A nanobody against a JAB domain-containing protein: changes in CDR2 and CDR3

The surface of the target covered by the binder combines an apolar floor with a polar rim. Strand residues F44, I49, V90, I126 and V143 supply much of the floor, beside H88. The loops around it carry I6, S9, Q11, L122 and N123, along with the acidic pair D145 and E146. The target is a JAB domain-containing protein from Hyphomicrobiales, and the binder is a nanobody. Both chains are numbered sequentially, so binder numbers follow no antibody scheme. Structures and binding outcomes alike are computed; nothing here was measured in the laboratory.

Target sequence: MISFDIGQSGQSLAFSGGVLEHFNRHRQTRFWQSEAGGLLFARFQLPVIDIEVATGPRRGDRRSRYSYRPDERAEQHEIDDMFSRGLHFVGCWHTHPENIASPSHIDRRNIADCVRRSHHALNGFIMVIVGRNPIPDGMYVSVSDESSVYQLRSSRNAASTDSSLTPSTRSLAHLERSSATLGSRT

Starting binder, the first reference: QVQLVESGGGLVQAGGSLRLSCAVSGRTLSTKGMGWFRQAPGKEREFVATINLDLDDALYADSVKGRFTISRDTAKNMVFLQMNSLKIEDTALYYCAVSPKELFFFIGSEKAYHYWGQGTQVTVSS

Predicted complex (target, then binder):
Amino acid sequence: MISFDIGQSGQSLAFSGGVLEHFNRHRQTRFWQSEAGGLLFARFQLPVIDIEVATGPRRGDRRSRYSYRPDERAEQHEIDDMFSRGLHFVGCWHTHPENIASPSHIDRRNIADCVRRSHHALNGFIMVIVGRNPIPDGMYVSVSDESSVYQLRSSRNAASTDSSLTPSTRSLAHLERSSATLGSRT
Amino acid sequence: QVQLVESGGGLVQAGGSLRLSCAVSGRTLSTKGMGWFRQAPGKEREFVATINLDLDDALYADSVKGRFTISRDTAKNMVFLQMNSLKIEDTALYYCAVSPKELFFFIGSEKAYHYWGQGTQVTVSS
């Protein structure tokens, strides 16, 4: 199990061994492997967000070495099914063929749009990008709100960590207000 | 459009109790979470407690857990903070805050809350 602190909030993300194995199985370590992706599901148990299920890839996904487009109908079915089991849709994952994953401009736009259009449940959204390097070193993990993406760092011993000392909420709010596309006030 | 008015602050002896109220008026249909923050003189504003209004689930800062209880009255569009076993360290200006979105993330961060009251003073004396 690997844990990531969500700074200032007192919360953490925890990834189950099964989810980590699922990510590892789909790493693009061979030149012929296509990008894979899917959805992330957690139990609602504040302050720990336990990521217990990762879905995908699915037969209906459109995939290439450098692109991944999910079968949205299959995704909606997964969301409904997991909800009936007490698991909440909290984010997405996909792979990159690089050693250490980082989000593309498109990845950042997609997550920001998803957060803005989420009407019902979430004040944020998780993105995981899995590179070729062994987990967790090759992973990129972030939580996004309407205006900003916050990259998270893994914690090897959450019980002994003094807390992630991310900048104050005012610093983050200032960053949000500098975004021309996300709630600039006049 | 949303307005928040805190009340119930005052002076109380250590070991005593107070109950804060926050009345939310205006358009509240998109209000999903409500929280309390506090600011002591010379310190940054800090998280105290939050309640998710749809799920009726609550989270507390470690410093107040077991002593403070957040609750709500949905019919009156109010939220409360019951503060028991008060300590001198609890002296602060207490703010009510509201989010239009369900609070899964950033619960202890001010950025998750879009609307704020003016605050009510709580002073704990020895």

The starting binder has no reliably modelled pose, so its contacts cannot be read. Each mutant below is compared with the reference of the moment.

1. The entry for K101->N, F106->Y and I107->A, all in CDR3: relative to the reference, predicted binding deteriorates. Neither version has a dependable pose, so no contact explains the result. The mutant loses a positive charge at 101 and apolar bulk at 107, and gains a hydroxyl at 106; any of these may contribute. The reference stays.

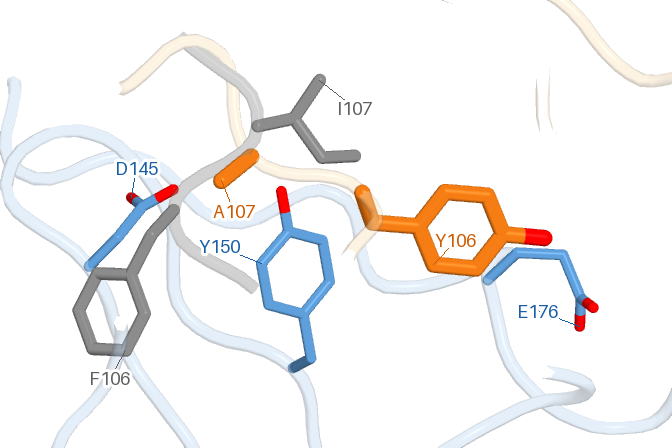
Close-up of F106->Y and I107->A, old side chains gray, new ones orange and target residues D145, Y150 and E176 blue, with the old binder laid onto the new pose. Dashes in these pictures mark polar contacts in a single prediction; the description keeps to bonds found in a majority of the models.

2. F106->A with K111->Q, both in CDR3, is called worse than the reference on predicted binding. The contacts again remain unresolved. Alanine removes an aromatic ring and glutamine removes a positive charge, and either loss could plausibly matter. The reference is kept.

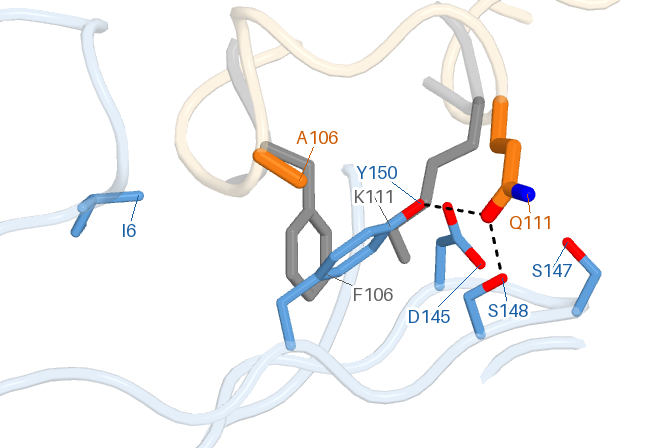
Close-up of F106->A and K111->Q with target residues I6, D145, S147, S148 and Y150, the old binder laid onto the new pose.

3. F105->H, a single change in CDR3, is flagged as probably looser than the reference. No trustworthy pose shows what either side chain touches. Histidine is smaller and more polar than phenylalanine, which may suit an apolar surroundings poorly. The reference does not change.

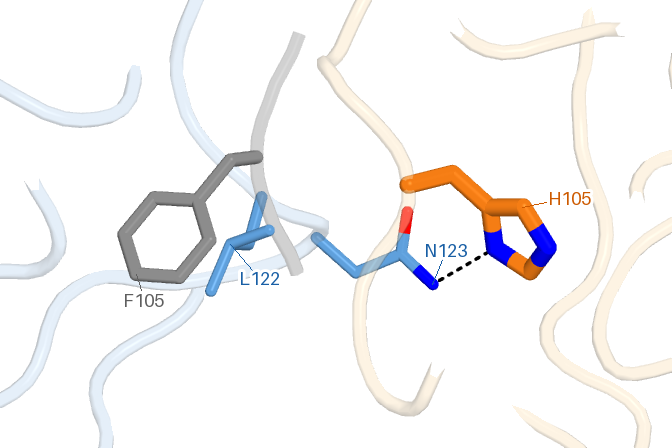
Close-up of F105->H with target residues L122 and N123, the old binder laid onto the new pose.

4. In the event of F105->Y with E110->Y, both in CDR3, predicted affinity for the target will probably decrease. The models settle on no pose, so the contacts offer no explanation and the two changes cannot be separated. The added hydroxyl at 105 is one possible cause. The reference stands.

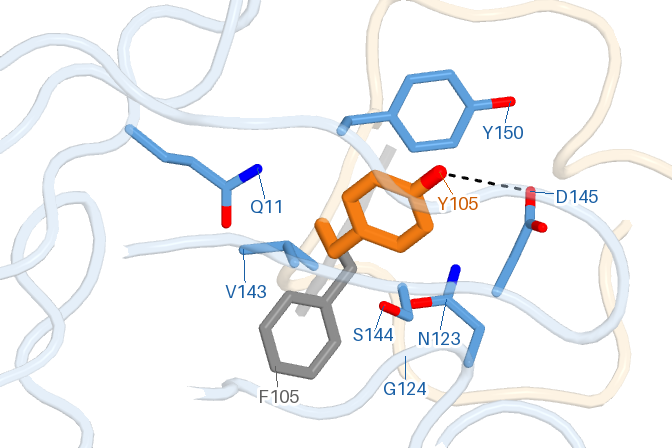
Close-up of F105->Y with target residues Q11, N123, G124, V143, S144, D145 and Y150, the old binder laid onto the new pose.

5. With D57->Q, a single change in CDR2, the binder appears to bind the target far more tightly, according to the prediction. D57 has no readable contacts, whereas the side chain of Q57 hydrogen-bonds to the backbone of target residues F44 and L46 and packs against L46. Glutamine probably suits this edge because it can hydrogen-bond without carrying a negative charge. This mutant becomes the reference.

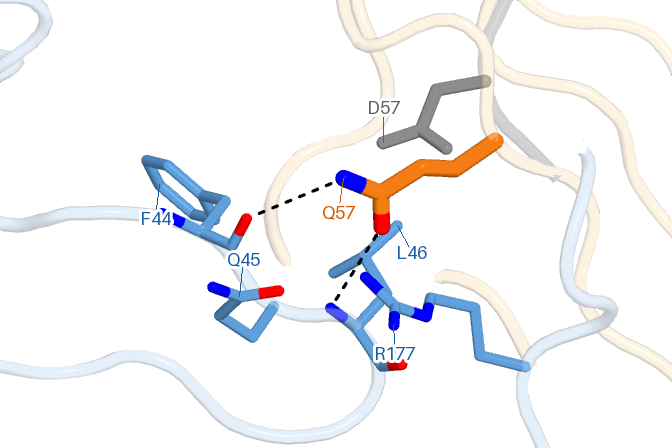
Close-up of D57->Q with target residues F44, Q45, L46 and R177.

6. The entry for F105->Y and A112->G, both in CDR3: relative to the reference, predicted binding deteriorates strongly. In the reference, F105 lies against target residues I49, V90, N123, G124, I126 and V143, and its backbone hydrogen-bonds to N123; A112 only grazes N123. The mutant has no reliable pose. A tyrosine hydroxyl among so many apolar neighbours may be costly, though the glycine could also contribute. The reference is retained.

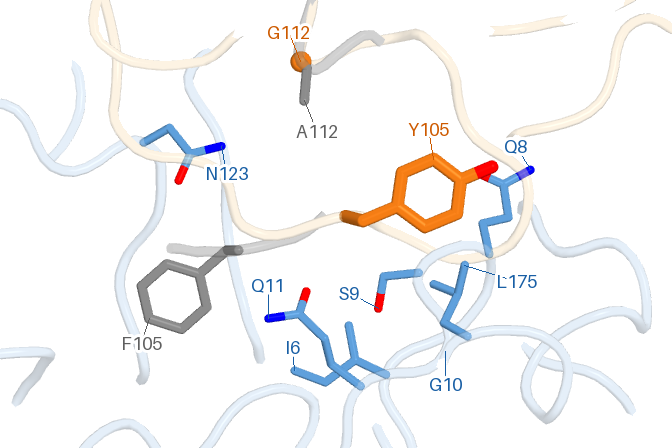
Close-up of F105->Y and A112->G with target residues I6, Q8, S9, G10, Q11, N123 and L175, the mutant laid onto the earlier pose.

7. D54->L and A58->S in CDR2, with G108->N in CDR3, are called better than the reference on predicted binding. D54 has no steady contact, while L54 packs against target residues F83 and H88. G108 makes slight contact with Q8 and S9; N108 packs on S9 and its side chain hydrogen-bonds to the S9 backbone. Position 58 touches nothing steadily before or after. The pose also shifts, with L103 gaining N123 and K111 losing its packing on Y150. The new apolar and polar contacts may both help, but their shares are unknown. All three changes pass into the reference.

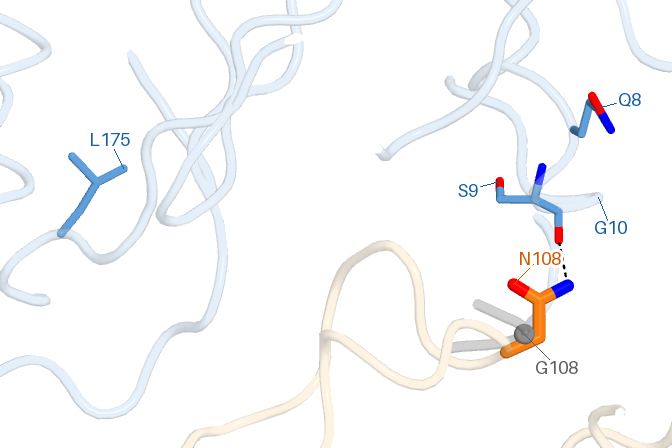
Close-up of G108->N with target residues Q8, S9, G10 and L175.

8. F104->L, a single change in CDR3, is flagged as probably looser than the reference. F104 packs on target residues F44, H88, V90 and L122. L104 keeps F44 and L122 and gains I49, but loses H88 and V90. The backbone hydrogen bonds to Q11 and N123 survive. In CDR2, L54 and L55 lose H88, and L59 loses P47. Leucine probably lacks the size and flat ring needed to fill this site. The reference is unchanged.

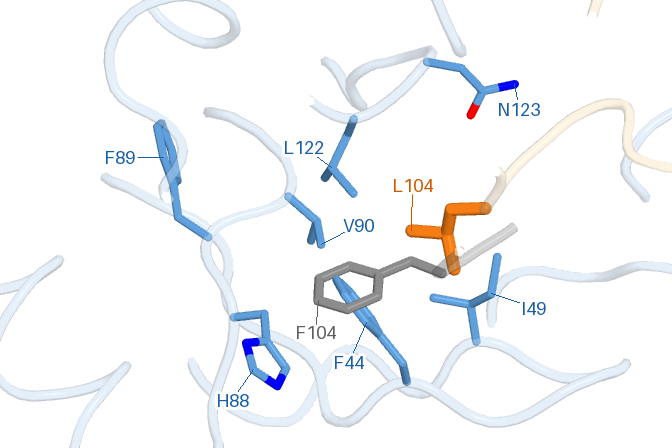
Close-up of F104->L with target residues F44, I49, H88, F89, V90, L122 and N123.

9. In the event of E110->P with A112->Y, both in CDR3, predicted affinity for the target will probably increase. Position 110 has no steady contact in either version. A112 scarcely reaches N123, whereas Y112 packs on target residues N123 and D145 and hydrogen-bonds to D145. Tyrosine's larger, partly polar side chain probably explains these contacts, although a contribution from proline cannot be excluded. Both changes enter the reference.

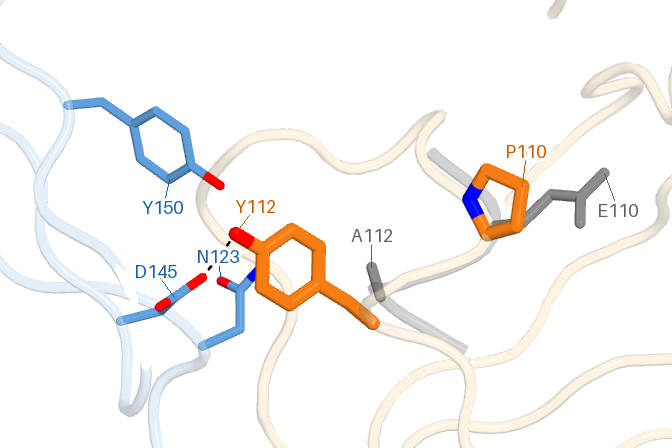
Close-up of A112->Y and E110->P with target residues N123, D145 and Y150.

10. With L54->E in CDR2 and E102->L in CDR3, the binder appears to bind the target less tightly, by prediction. L54 packs on target residue H88; E54 has no steady contact. L102 keeps the backbone hydrogen bonds to A121 and N123 and the packing on L122, and adds A121. Elsewhere F105 gains I6, but L55 and F104 lose H88, and N108 loses its hydrogen bond to S9. Charged glutamate is probably a poor substitute for leucine's packing, though the pair is not separated. The reference remains.

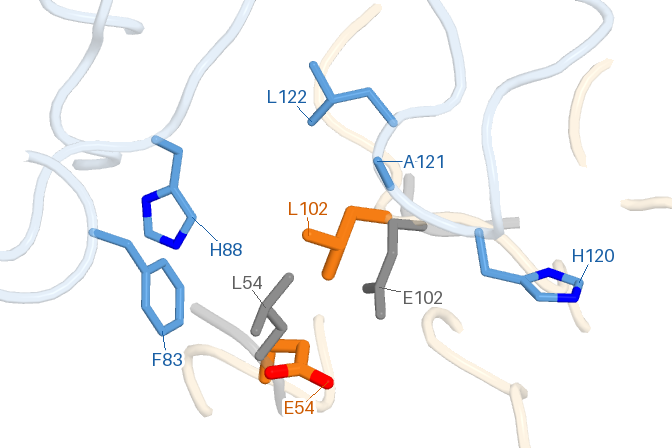
Close-up of E102->L and L54->E with target residues F83, H88, H120, A121 and L122.

11. The entry for F105->E and K111->L, both in CDR3: relative to the reference, predicted binding deteriorates strongly. F105 packs on target residues I49, V90, G124, I126 and V143, while K111 forms a salt bridge with D145 and hydrogen bonds to S147 and Y150. The mutant has no dependable pose. Placing a negative charge on an apolar floor and removing a positive one beside D145 are both plausibly harmful. The reference holds.

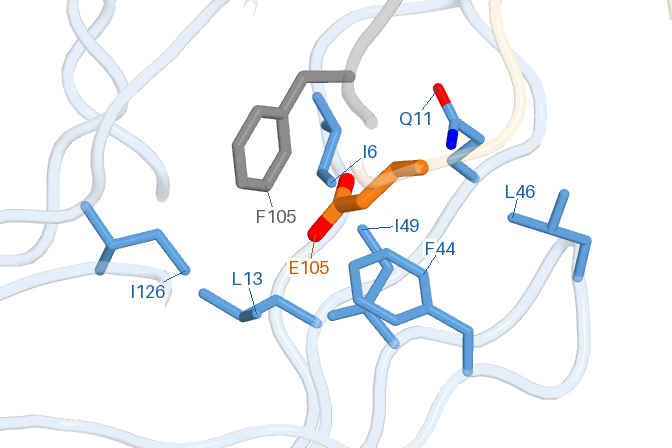
Close-up of F105->E with target residues I6, Q11, L13, F44, L46, I49 and I126, the mutant laid onto the earlier pose.

12. F106->Y with K111->G, both in CDR3, is called far worse than the reference on predicted binding. Y106 retains every contact of F106: packing on target residues I6, V143 and Y150, and a backbone hydrogen bond to Q11. G111 loses the salt bridge to D145 and the hydrogen bonds to S147 and Y150. E102 gains A121, while L54 and F104 lose H88 and F104 also loses V90. The missing lysine charge is the likelier cause, but the tyrosine is not cleared. The reference stays in place.

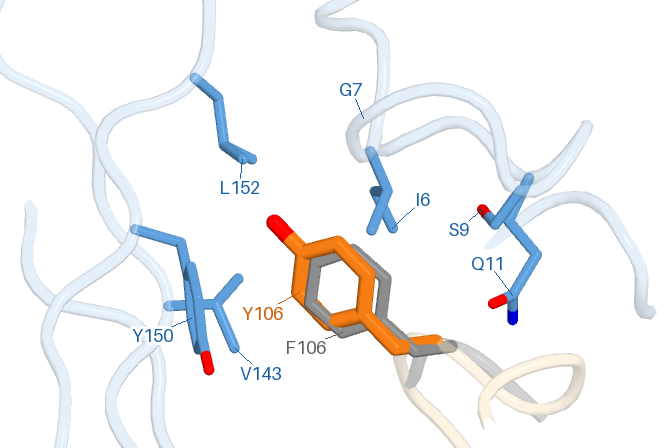
Close-up of F106->Y with target residues I6, G7, S9, Q11, V143, Y150 and L152.

13. Q57->M in CDR2 with E102->D in CDR3 is flagged as probably much looser than the reference. M57 packs on target residues Q45 and L46, but loses F44 and both hydrogen bonds made by Q57. D102 keeps the backbone hydrogen bonds to A121 and N123 but no longer packs on L122. L55 exchanges H88 for L46, and F104 loses H88 and V90. Methionine's inability to replace the amide's hydrogen bonds may contribute, as may the shorter acid at 102. The reference is not replaced.

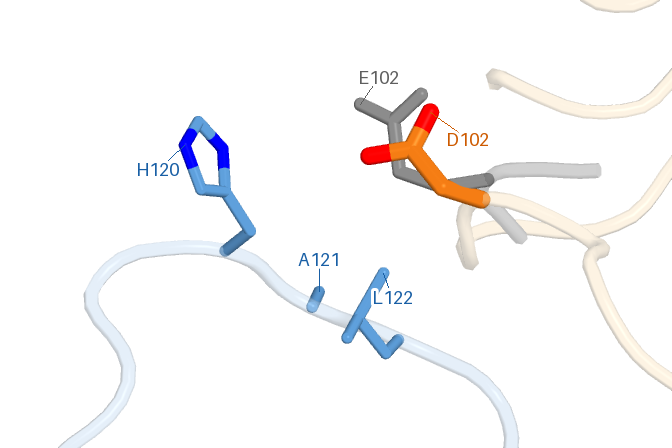
Close-up of E102->D with target residues H120, A121 and L122.

14. In the event of Q57->M with F104->W, in CDR2 and CDR3, predicted affinity for the target will probably decrease. M57 still packs on target residues F44 and L46 but makes no hydrogen bonds. W104 loses H88 and V90, yet gains L13, I49, G124, I126 and V143, and its side chain hydrogen-bonds to the G124 backbone. The pose shifts: F105 leaves I49 and I126 for I6 and Y150, and F106 exchanges V143 for S9. The bulkier tryptophan may displace F105, so its own added contacts do not tell the whole story. The reference persists.

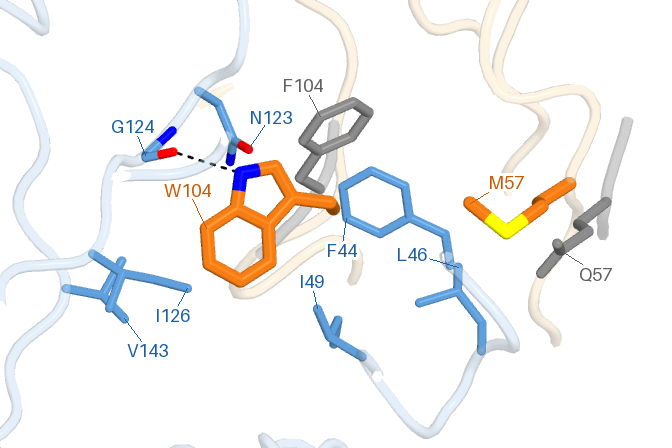
Close-up of F104->W and Q57->M with target residues F44, L46, I49, N123, G124, I126 and V143.

15. With L103->E and F105->Y, both in CDR3, the binder appears to bind the target far less tightly, by prediction. L103 packs on target residue N123, and F105 occupies the apolar floor formed by I49, V90, I126 and V143. The mutant has no reliable pose, so the contacts cannot apportion the loss. Added polarity at both positions is a plausible cause. The reference stays as it was.

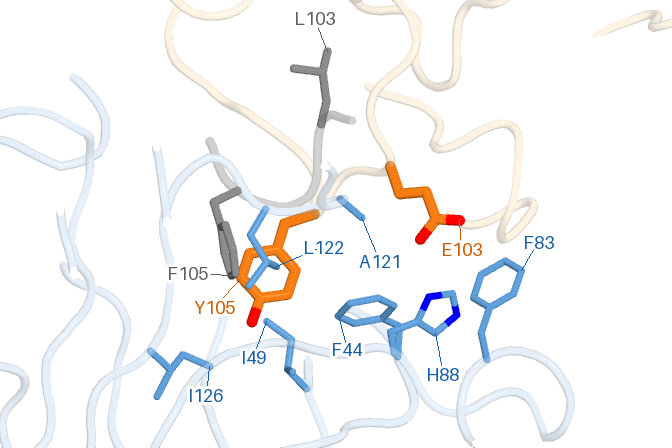
Close-up of F105->Y and L103->E with target residues F44, I49, F83, H88, A121, L122 and I126.

The best design overall is the mutant of paragraph 9, which carries D54->L, D57->Q, A58->S, G108->N, E110->P and A112->Y. It is predicted to bind far better than the starting binder, through an interface modelled with moderate confidence.

Final binder: QVQLVESGGGLVQAGGSLRLSCAVSGRTLSTKGMGWFRQAPGKEREFVATINLLLDQSLYADSVKGRFTISRDTAKNMVFLQMNSLKIEDTALYYCAVSPKELFFFINSPKYYHYWGQGTQVTVSS

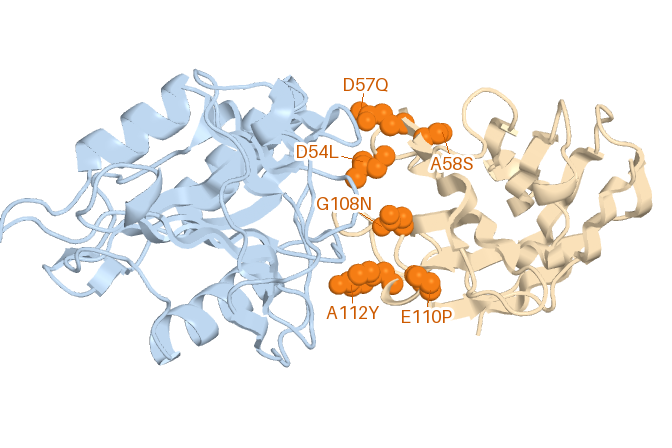
The whole final complex, target pale blue and binder pale orange, with the side chains that differ from the start as orange spheres.

The predictions favor a binder that fills the target's apolar floor with aromatic rings from CDR3. Phenylalanine is preferred at 105: histidine alone is worse, and tyrosine and glutamate fail in company. Phenylalanine also appears best at 104, where leucine alone is worse and tryptophan loses alongside another change. At 106, alanine and tyrosine both occur in losing mutants, but never alone.

Around the rim, the clearest lesson is glutamine at 57, whose side chain hydrogen-bonds to the backbone of F44 and L46. Aspartate is worse there, and methionine loses in both combinations. Lysine at 111 suits acidic D145; glutamine, leucine and glycine all accompany losses, though always with a second change. K101 similarly pairs with E146 in the final model, with only indirect support from its one combined change. Tyrosine at 112, asparagine at 108 and leucine at 54 gain useful-looking contacts, but each arrives with other changes. The predictions therefore advise against polar or charged groups on the apolar floor, and against giving up the positive charge facing D145.